Researcher: The target is the C-terminal B3-like DNA-binding domain-containing protein of the bacterial type II restriction endonuclease NgoFVII.

Target sequence: MANKGNKFIVVLTESQLGWGEKRYTSSRNYRKGEAYLAIPRRIAQELELYNSNYKEGKDILGINIFNCTSSDGKFICQLKSQGSKSAGDKYAKQFSVNDDLRALGNWYSEINARVGDQIEVYFTSPCDICLTYLKK

Starting nanobody, numbered sequentially along the chain: EVQLLESGGGLVQPGGSLRLSCAASGRTLKYVPAAWFRQAPGKERELVSEIAAGGRINYADSVKGRFTISRDNSKNTLYLQMNSLKPEDTAVYYCNALIYSGGEWKDYWGQGTLVTVSS

This is the structural model for those sequences.
Amino acid sequence: MANKGNKFIVVLTESQLGWGEKRYTSSRNYRKGEAYLAIPRRIAQELELYNSNYKEGKDILGINIFNCTSSDGKFICQLKSQGSKSAGDKYAKQFSVNDDLRALGNWYSEINARVGDQIEVYFTSPCDICLTYLKK
Amino acid sequence: EVQLLESGGGLVQPGGSLRLSCAASGRTLKYVPAAWFRQAPGKERELVSEIAAGGRINYADSVKGRFTISRDNSKNTLYLQMNSLKPEDTAVYYCNALIYSGGEWKDYWGQGTLVTVSS
Repeated sequence: MANKGNKFIVVLTESQLGWGEKRYTSSRNYRKGEAYLAIPRRIAQELELYNSNYKEGKDILGINIFNCTSSDGKFICQLKSQGSKSAGDKYAKQFSVNDDLRALGNWYSEINARVGDQIEVYFTSPCDICLTYLKK
Repeated sequence: EVQLLESGGGLVQPGGSLRLSCAASGRTLKYVPAAWFRQAPGKERELVSEIAAGGRINYADSVKGRFTISRDNSKNTLYLQMNSLKPEDTAVYYCNALIYSGGEWKDYWGQGTLVTVSS
């Protein structure tokens, strides 16, 4: 269970920024503004961040839905912890936007985030997350 | 540089009302987790009410239905409306904000405002 003060760093990739023009399959279309935050497996295990399909009761605040804001005061969204669709992987692999699919990608564009930049993910409560852009 | 200044405390009779204010300076309270705590003589400081960065509100069971927390971003001020006051509400009330400052998350506290509910 995540608690106030828990945190980790995300190093941004092209995929996380929502610029996935280079896909492994030609059938997969580029999706503008569909950004996400990768969750390292060690962090998902330590904080017990589960794949949204692992437990009953989908879309429950503090279990697989988290309120999210930015420390710069520029955006708000809901995040969902997600992983493999199969029941075999109980740990989440990413936070994806649950409500306004473009909110995170729009924020990345507004702060001019680039590949290799860092985002701090900080839990202000078990169900509340704040993102901070750590400019190098 | 971040400062929180409480006001609105005082002496009130049981059943009365007070409105506490917490004016913030040095940083906007917009999207900032903020709360009211209180400490009665001889007791530990306890959470009264909180408002999360995204607006989610919680109340201690002892004040539900009587107290209302709110935030006015245009005045950069957190409020606590206290109705149907009881002698057990007597305490010093503290404003709290969790703010990212100087590369780390810090809890900021005001100096407190005294509320006395007495016959």

Modeller: All structures and binding effects here are computed rather than measured, so they may be mistaken.

Researcher: The first design edits the binder's Trp105, in CDR3, trading a large aromatic side chain for a small branched one. If we swap in W105V, does the binder hold onto the target any differently?

Modeller: The starting nanobody has no reliable placement on the target, so Trp105 has no known partner. With the edit, the binder is predicted to lose hold. Its position remains uncertain, so contacts can't explain the drop. The starting sequence stays as the working design.

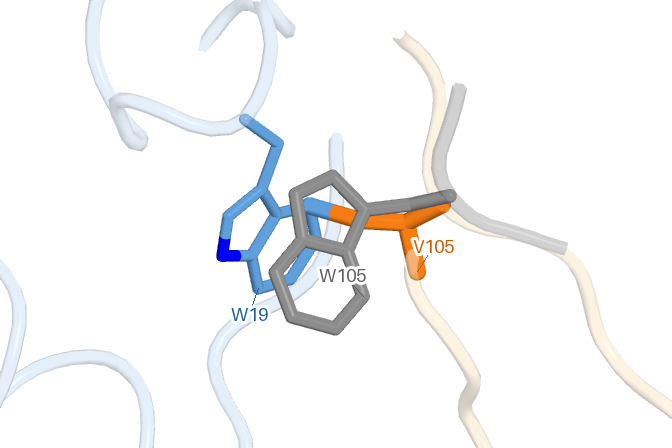
W105V near the target's Trp19, with the old binder laid onto the new pose; in the close-ups the old side chain is gray, the new one orange and the target's residues blue. Only one of the repeated predictions is pictured each time, with dashes for its possible hydrogen bonds; some don't hold up in repeat predictions, and the text doesn't count them.

Researcher: How does R56F, in the binder's CDR2, alter the interaction?

Modeller: Arg56 has no contacts we can trust, and the edit replaces its positive charge with an aromatic ring. The predicted interaction is diminished. Phe56 has no dependable partner either. The charge may matter, but that is only a guess, and we keep arginine.

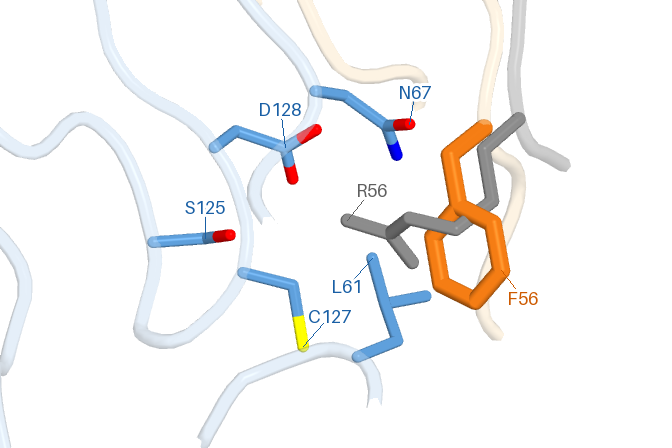
R56F, shown with the target's Leu61, Asn67, Ser125, Cys127 and Asp128.

Researcher: Staying in CDR2, say whether A52N raises binding.

Modeller: The binder's Ala52 is a small residue with no established contact, and asparagine adds a polar amide. It doesn't raise predicted binding; it lowers it. An amide can give and accept hydrogen bonds, but the complex is too uncertain to show any. Alanine stays.

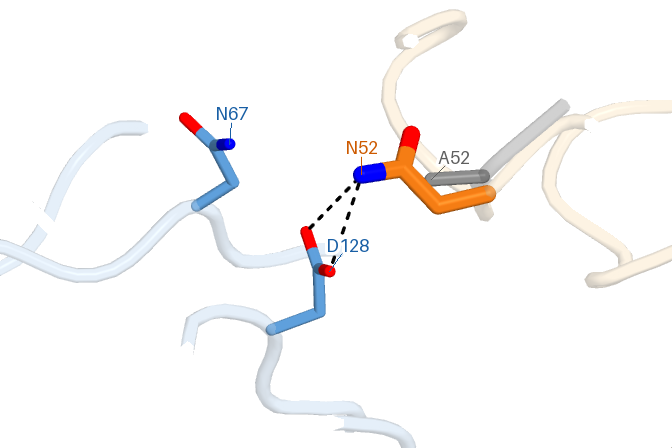
A52N, shown with the target's Asn67 and Asp128.

Researcher: Y100V takes a ring and its hydroxyl out of the binder's CDR3. Does the hold change?

Modeller: What Tyr100 touches can't be told from the starting model. Yes, the computed hold weakens. Valine offers less surface and a shorter reach, but with the binder still unplaced I can't tie the loss to either. The working design is unchanged.

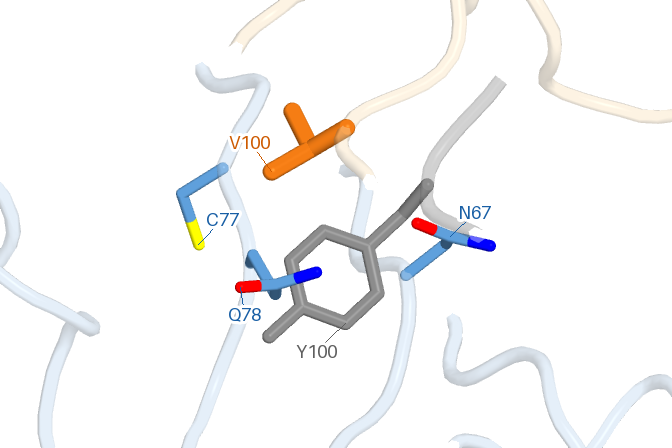
Y100V with the target's Asn67, Cys77 and Gln78, the old binder laid onto the new pose.

Researcher: Back at the binder's Ala52, which has no known partner, what does A52K do to the interaction?

Modeller: It is predicted to diminish it, and the long, positive lysine yields no convincing pose. Both replacements are larger and more polar than alanine, so the position may prefer something small, though no contact shows this. We keep Ala52.

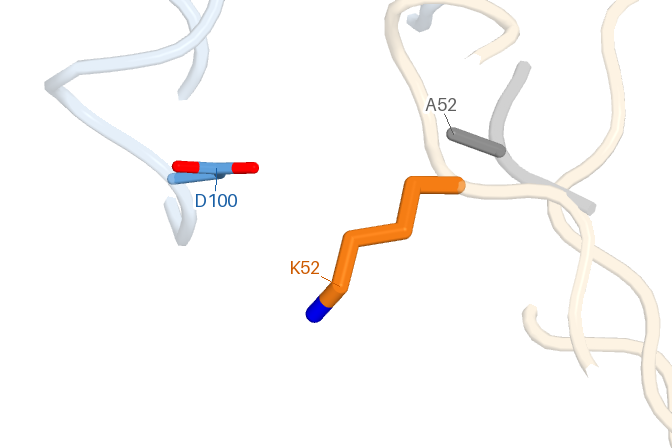
A52K with the target's Asp100, the old binder laid onto the new pose.

Researcher: Y100E puts a negative charge in CDR3, where the binder's tyrosine has no assigned contact. Does that raise binding?

Modeller: It doesn't; predicted binding falls. The docking remains unresolved, so I can't say what the glutamate faces. In this background, neither a small hydrophobic residue nor an acid matches tyrosine, which stays.

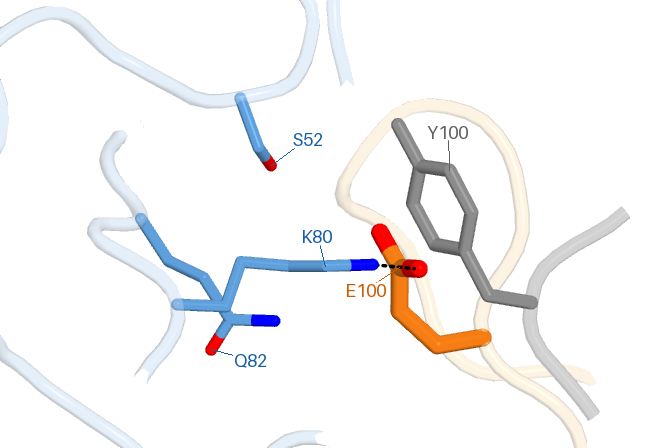
Y100E with the target's Ser52, Lys80 and Gln82, the old binder laid onto the new pose.

Researcher: If we swap in P33Y, in CDR1, does the binder hold on any differently?

Modeller: Its Pro33 has no reliable contact at this point. Yes, the binder is expected to lose hold, and it still lacks a settled position. Tyrosine adds bulk and removes proline's constraint on the backbone, but the model can't say whether either is responsible. Proline remains.

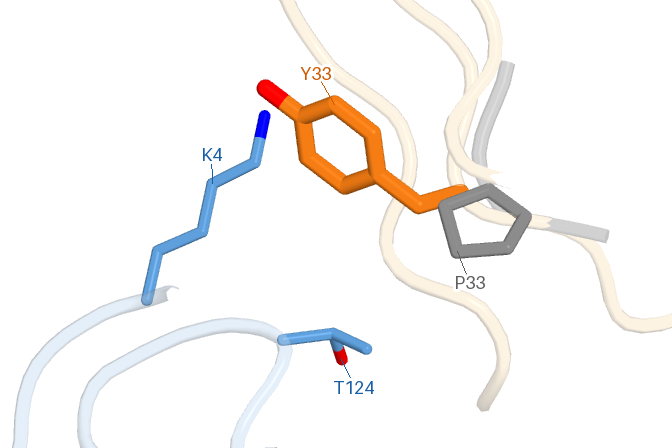
P33Y, shown with the target's Lys4 and Thr124.

Researcher: The next design returns to the binder's Trp105, whose partners are undetermined. State how W105K alters the interaction.

Modeller: The modelled interaction is diminished, with no trustworthy contacts for the lysine. Since valine also does worse, I infer that the broad indole ring offers something that neither a short hydrophobic group nor a flexible charged one supplies. We keep tryptophan.

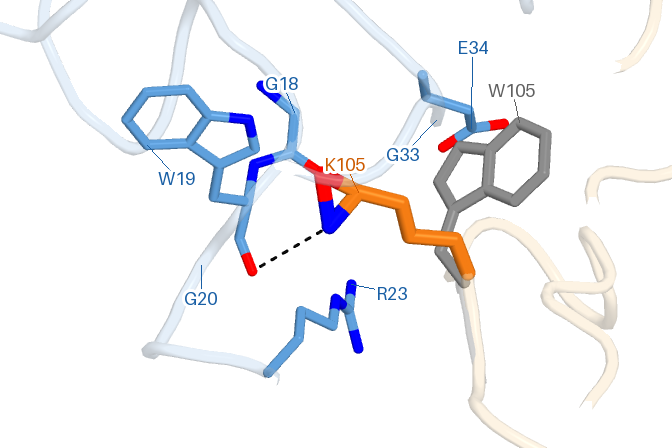
W105K with the target's Gly18, Trp19, Gly20, Arg23, Gly33 and Glu34, the old binder laid onto the new pose.

Researcher: Say whether R56H raises binding.

Modeller: The binder's Arg56 still has no defined partner, and histidine is shorter and mostly uncharged at neutral pH. It doesn't; the prediction is for lower binding, again without a credible pose. Phenylalanine and histidine both give up arginine's reach and full charge, which may be the common cause. The working design is still the starting sequence.

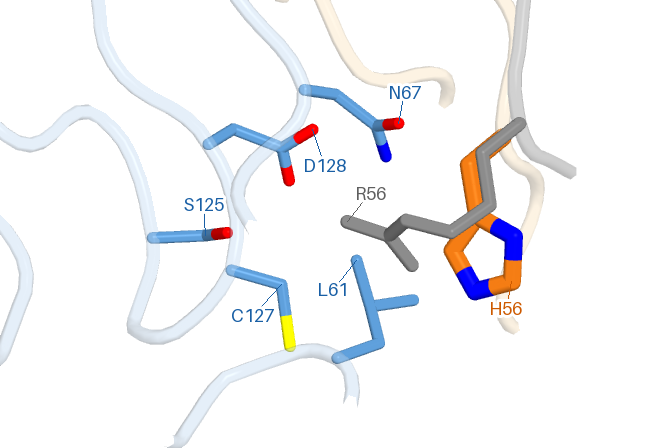
R56H, shown with the target's Leu61, Asn67, Ser125, Cys127 and Asp128.

Researcher: Y31L replaces an aromatic side chain in the binder's CDR1 with an aliphatic one. Does the hold change?

Modeller: Tyr31 has no contact we can rely on. Yes, the binder is predicted to hold on better. It now takes up a definable position, with Leu31 resting against the target's Gly73, in a loop. Glycine has no side chain, so a neighbour can come close to its backbone, and leucine plausibly fits there more easily than the longer, rigid tyrosine. Y31L enters the working design.

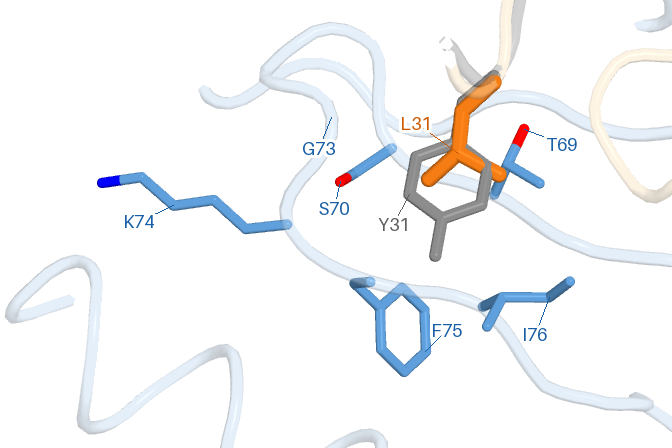
Y31L, shown with the target's Thr69, Ser70, Gly73, Lys74, Phe75 and Ile76.

Researcher: With that in place, how does G54V, in CDR2, alter the interaction?

Modeller: The binder's Gly54 only grazes the target's Thr69 and Ile76. With valine, the predicted interaction is greatly enhanced. Val54 lies against the target's Asn67, on a strand. The likely reason is that its branched side chain supplies packing surface where glycine has none. Replacing glycine also restricts the backbone, which may help steady the loop. The working design now carries Y31L and G54V.

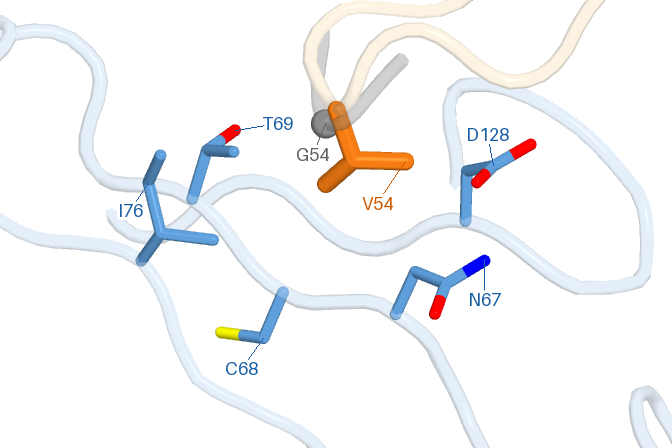
G54V, shown with the target's Asn67, Cys68, Thr69, Ile76 and Asp128.

Researcher: In that design, the binder's Leu31 sits against the target's Gly73 and Ile76. L31Y restores the original tyrosine while keeping Val54. Does it raise binding?

Modeller: It doesn't; it lowers predicted binding sharply. Tyr31 touches the same two target residues, so the partners alone don't explain the fall. I infer that shape matters, with leucine fitting beside the glycine and isoleucine better than a flat ring with a polar tip. That agrees with the earlier comparison at this position, and it suggests that Val54 is not enough by itself. Leucine stays.

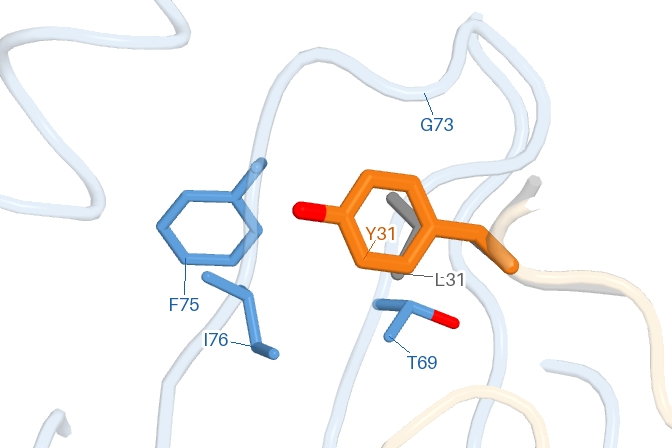
L31Y, shown with the target's Thr69, Gly73, Phe75 and Ile76.

Researcher: The binder's Pro33 now leans on the target's Thr124, in a strand. If we swap in P33K, does it hold on any differently?

Modeller: Not really; the predicted hold is about the same. Lys33 makes a hydrogen bond to the backbone of the target's Thr124, but it also brings its positive charge near the target's Lys4. The bond and the repulsion may roughly cancel. Proline is evidently not essential, so the earlier loss with tyrosine may reflect the ring's bulk, although that comes from a different background. The working design keeps Pro33.

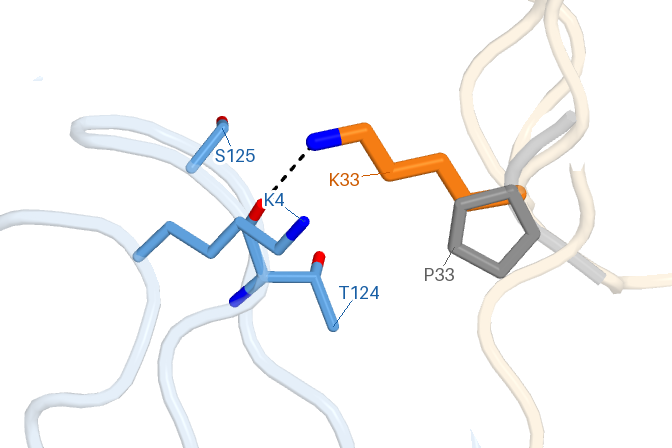
P33K, shown with the target's Lys4, Thr124 and Ser125.

Researcher: In CDR3 of the working design, Tyr100 lies against the target's Thr132. State how Y100K alters the interaction.

Modeller: The predicted interaction is enhanced. Lys100 keeps the contact with Thr132 and adds a salt bridge to the target's Glu120. Elsewhere, the binder's Trp105 loses its contact with the target's Ser71, yet the balance is favorable. Lysine probably suits this spot because its carbon chain can pack while its charged tip reaches the acid. Valine couldn't make that bridge and glutamate would repel the acid, which is consistent with their results, though those designs have no reliable pose. Y100K joins the working design.

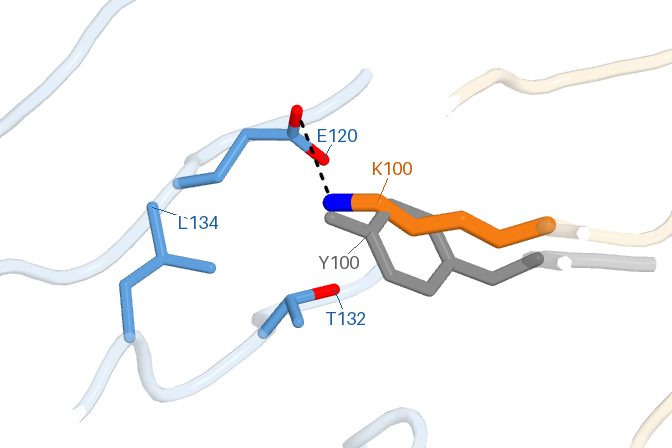
Y100K, shown with the target's Glu120, Thr132 and Leu134.

Researcher: A34S adds a hydroxyl in the binder's CDR1, where Ala34 makes no consistent contact with the target. Say whether it raises binding.

Modeller: It doesn't; computed binding is flat. Ser34 makes no lasting contact either, so this small change probably lies too far from the target to matter. Alanine stays.

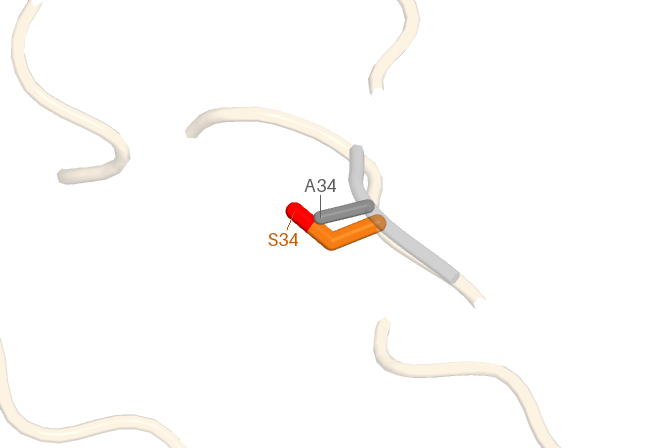
A34S, with no target residue close enough to be drawn.

Researcher: Which design comes out best overall?

Modeller: The one carrying Y31L, G54V and Y100K. It is predicted to bind far better than the starting nanobody, with moderate confidence in the modelled interface.

Final sequence: EVQLLESGGGLVQPGGSLRLSCAASGRTLKLVPAAWFRQAPGKERELVSEIAAVGRINYADSVKGRFTISRDNSKNTLYLQMNSLKPEDTAVYYCNALIKSGGEWKDYWGQGTLVTVSS

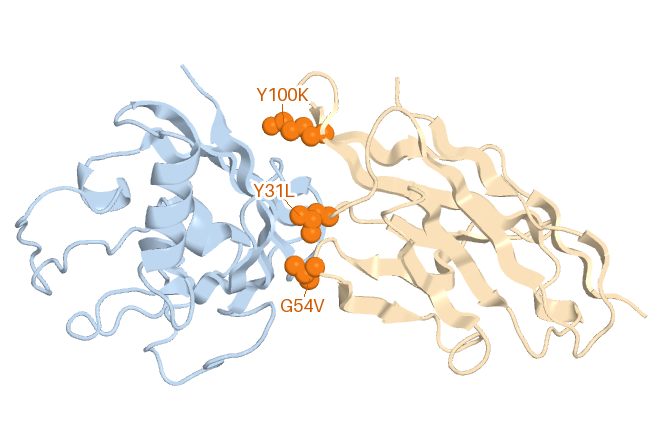
The whole final complex, with the target in pale blue, the binder in pale orange and the side chains that differ from the start as orange spheres.

Researcher: What does this target want from a binder?

Modeller: The predictions favor compact nonpolar side chains in CDR1 and CDR2, set against a surface made mostly of strands. The binder's Leu31 fits against the target's Gly73 and Ile76, and its Val54 covers Asn67. Alongside them, the binder's Ala53 meets the target's Thr69, and its Pro33 meets Thr124.

They also favor complementary charges. The binder's Lys100 pairs with the target's Glu120, its Arg56 with Asp128, and its Asp107 with Lys4. In CDR3, the binder's Trp105 hydrogen-bonds to the target's Glu120 and lies against Tyr122 and Cys130, while its Leu98 rests on Lys4 and Thr124. Ala53, Leu98 and Asp107 are never edited, so their roles rest on the modelled structure alone.

The clearest things to avoid in the binder are tyrosine at 31 and a bare glycine at 54. Lysine at 33 and serine at 34 bring no predicted gain. With less certainty, since those designs have no reliable pose, the predictions also argue against tyrosine at 33, larger polar residues at 52, valine or glutamate at 100, and giving up Arg56 or Trp105.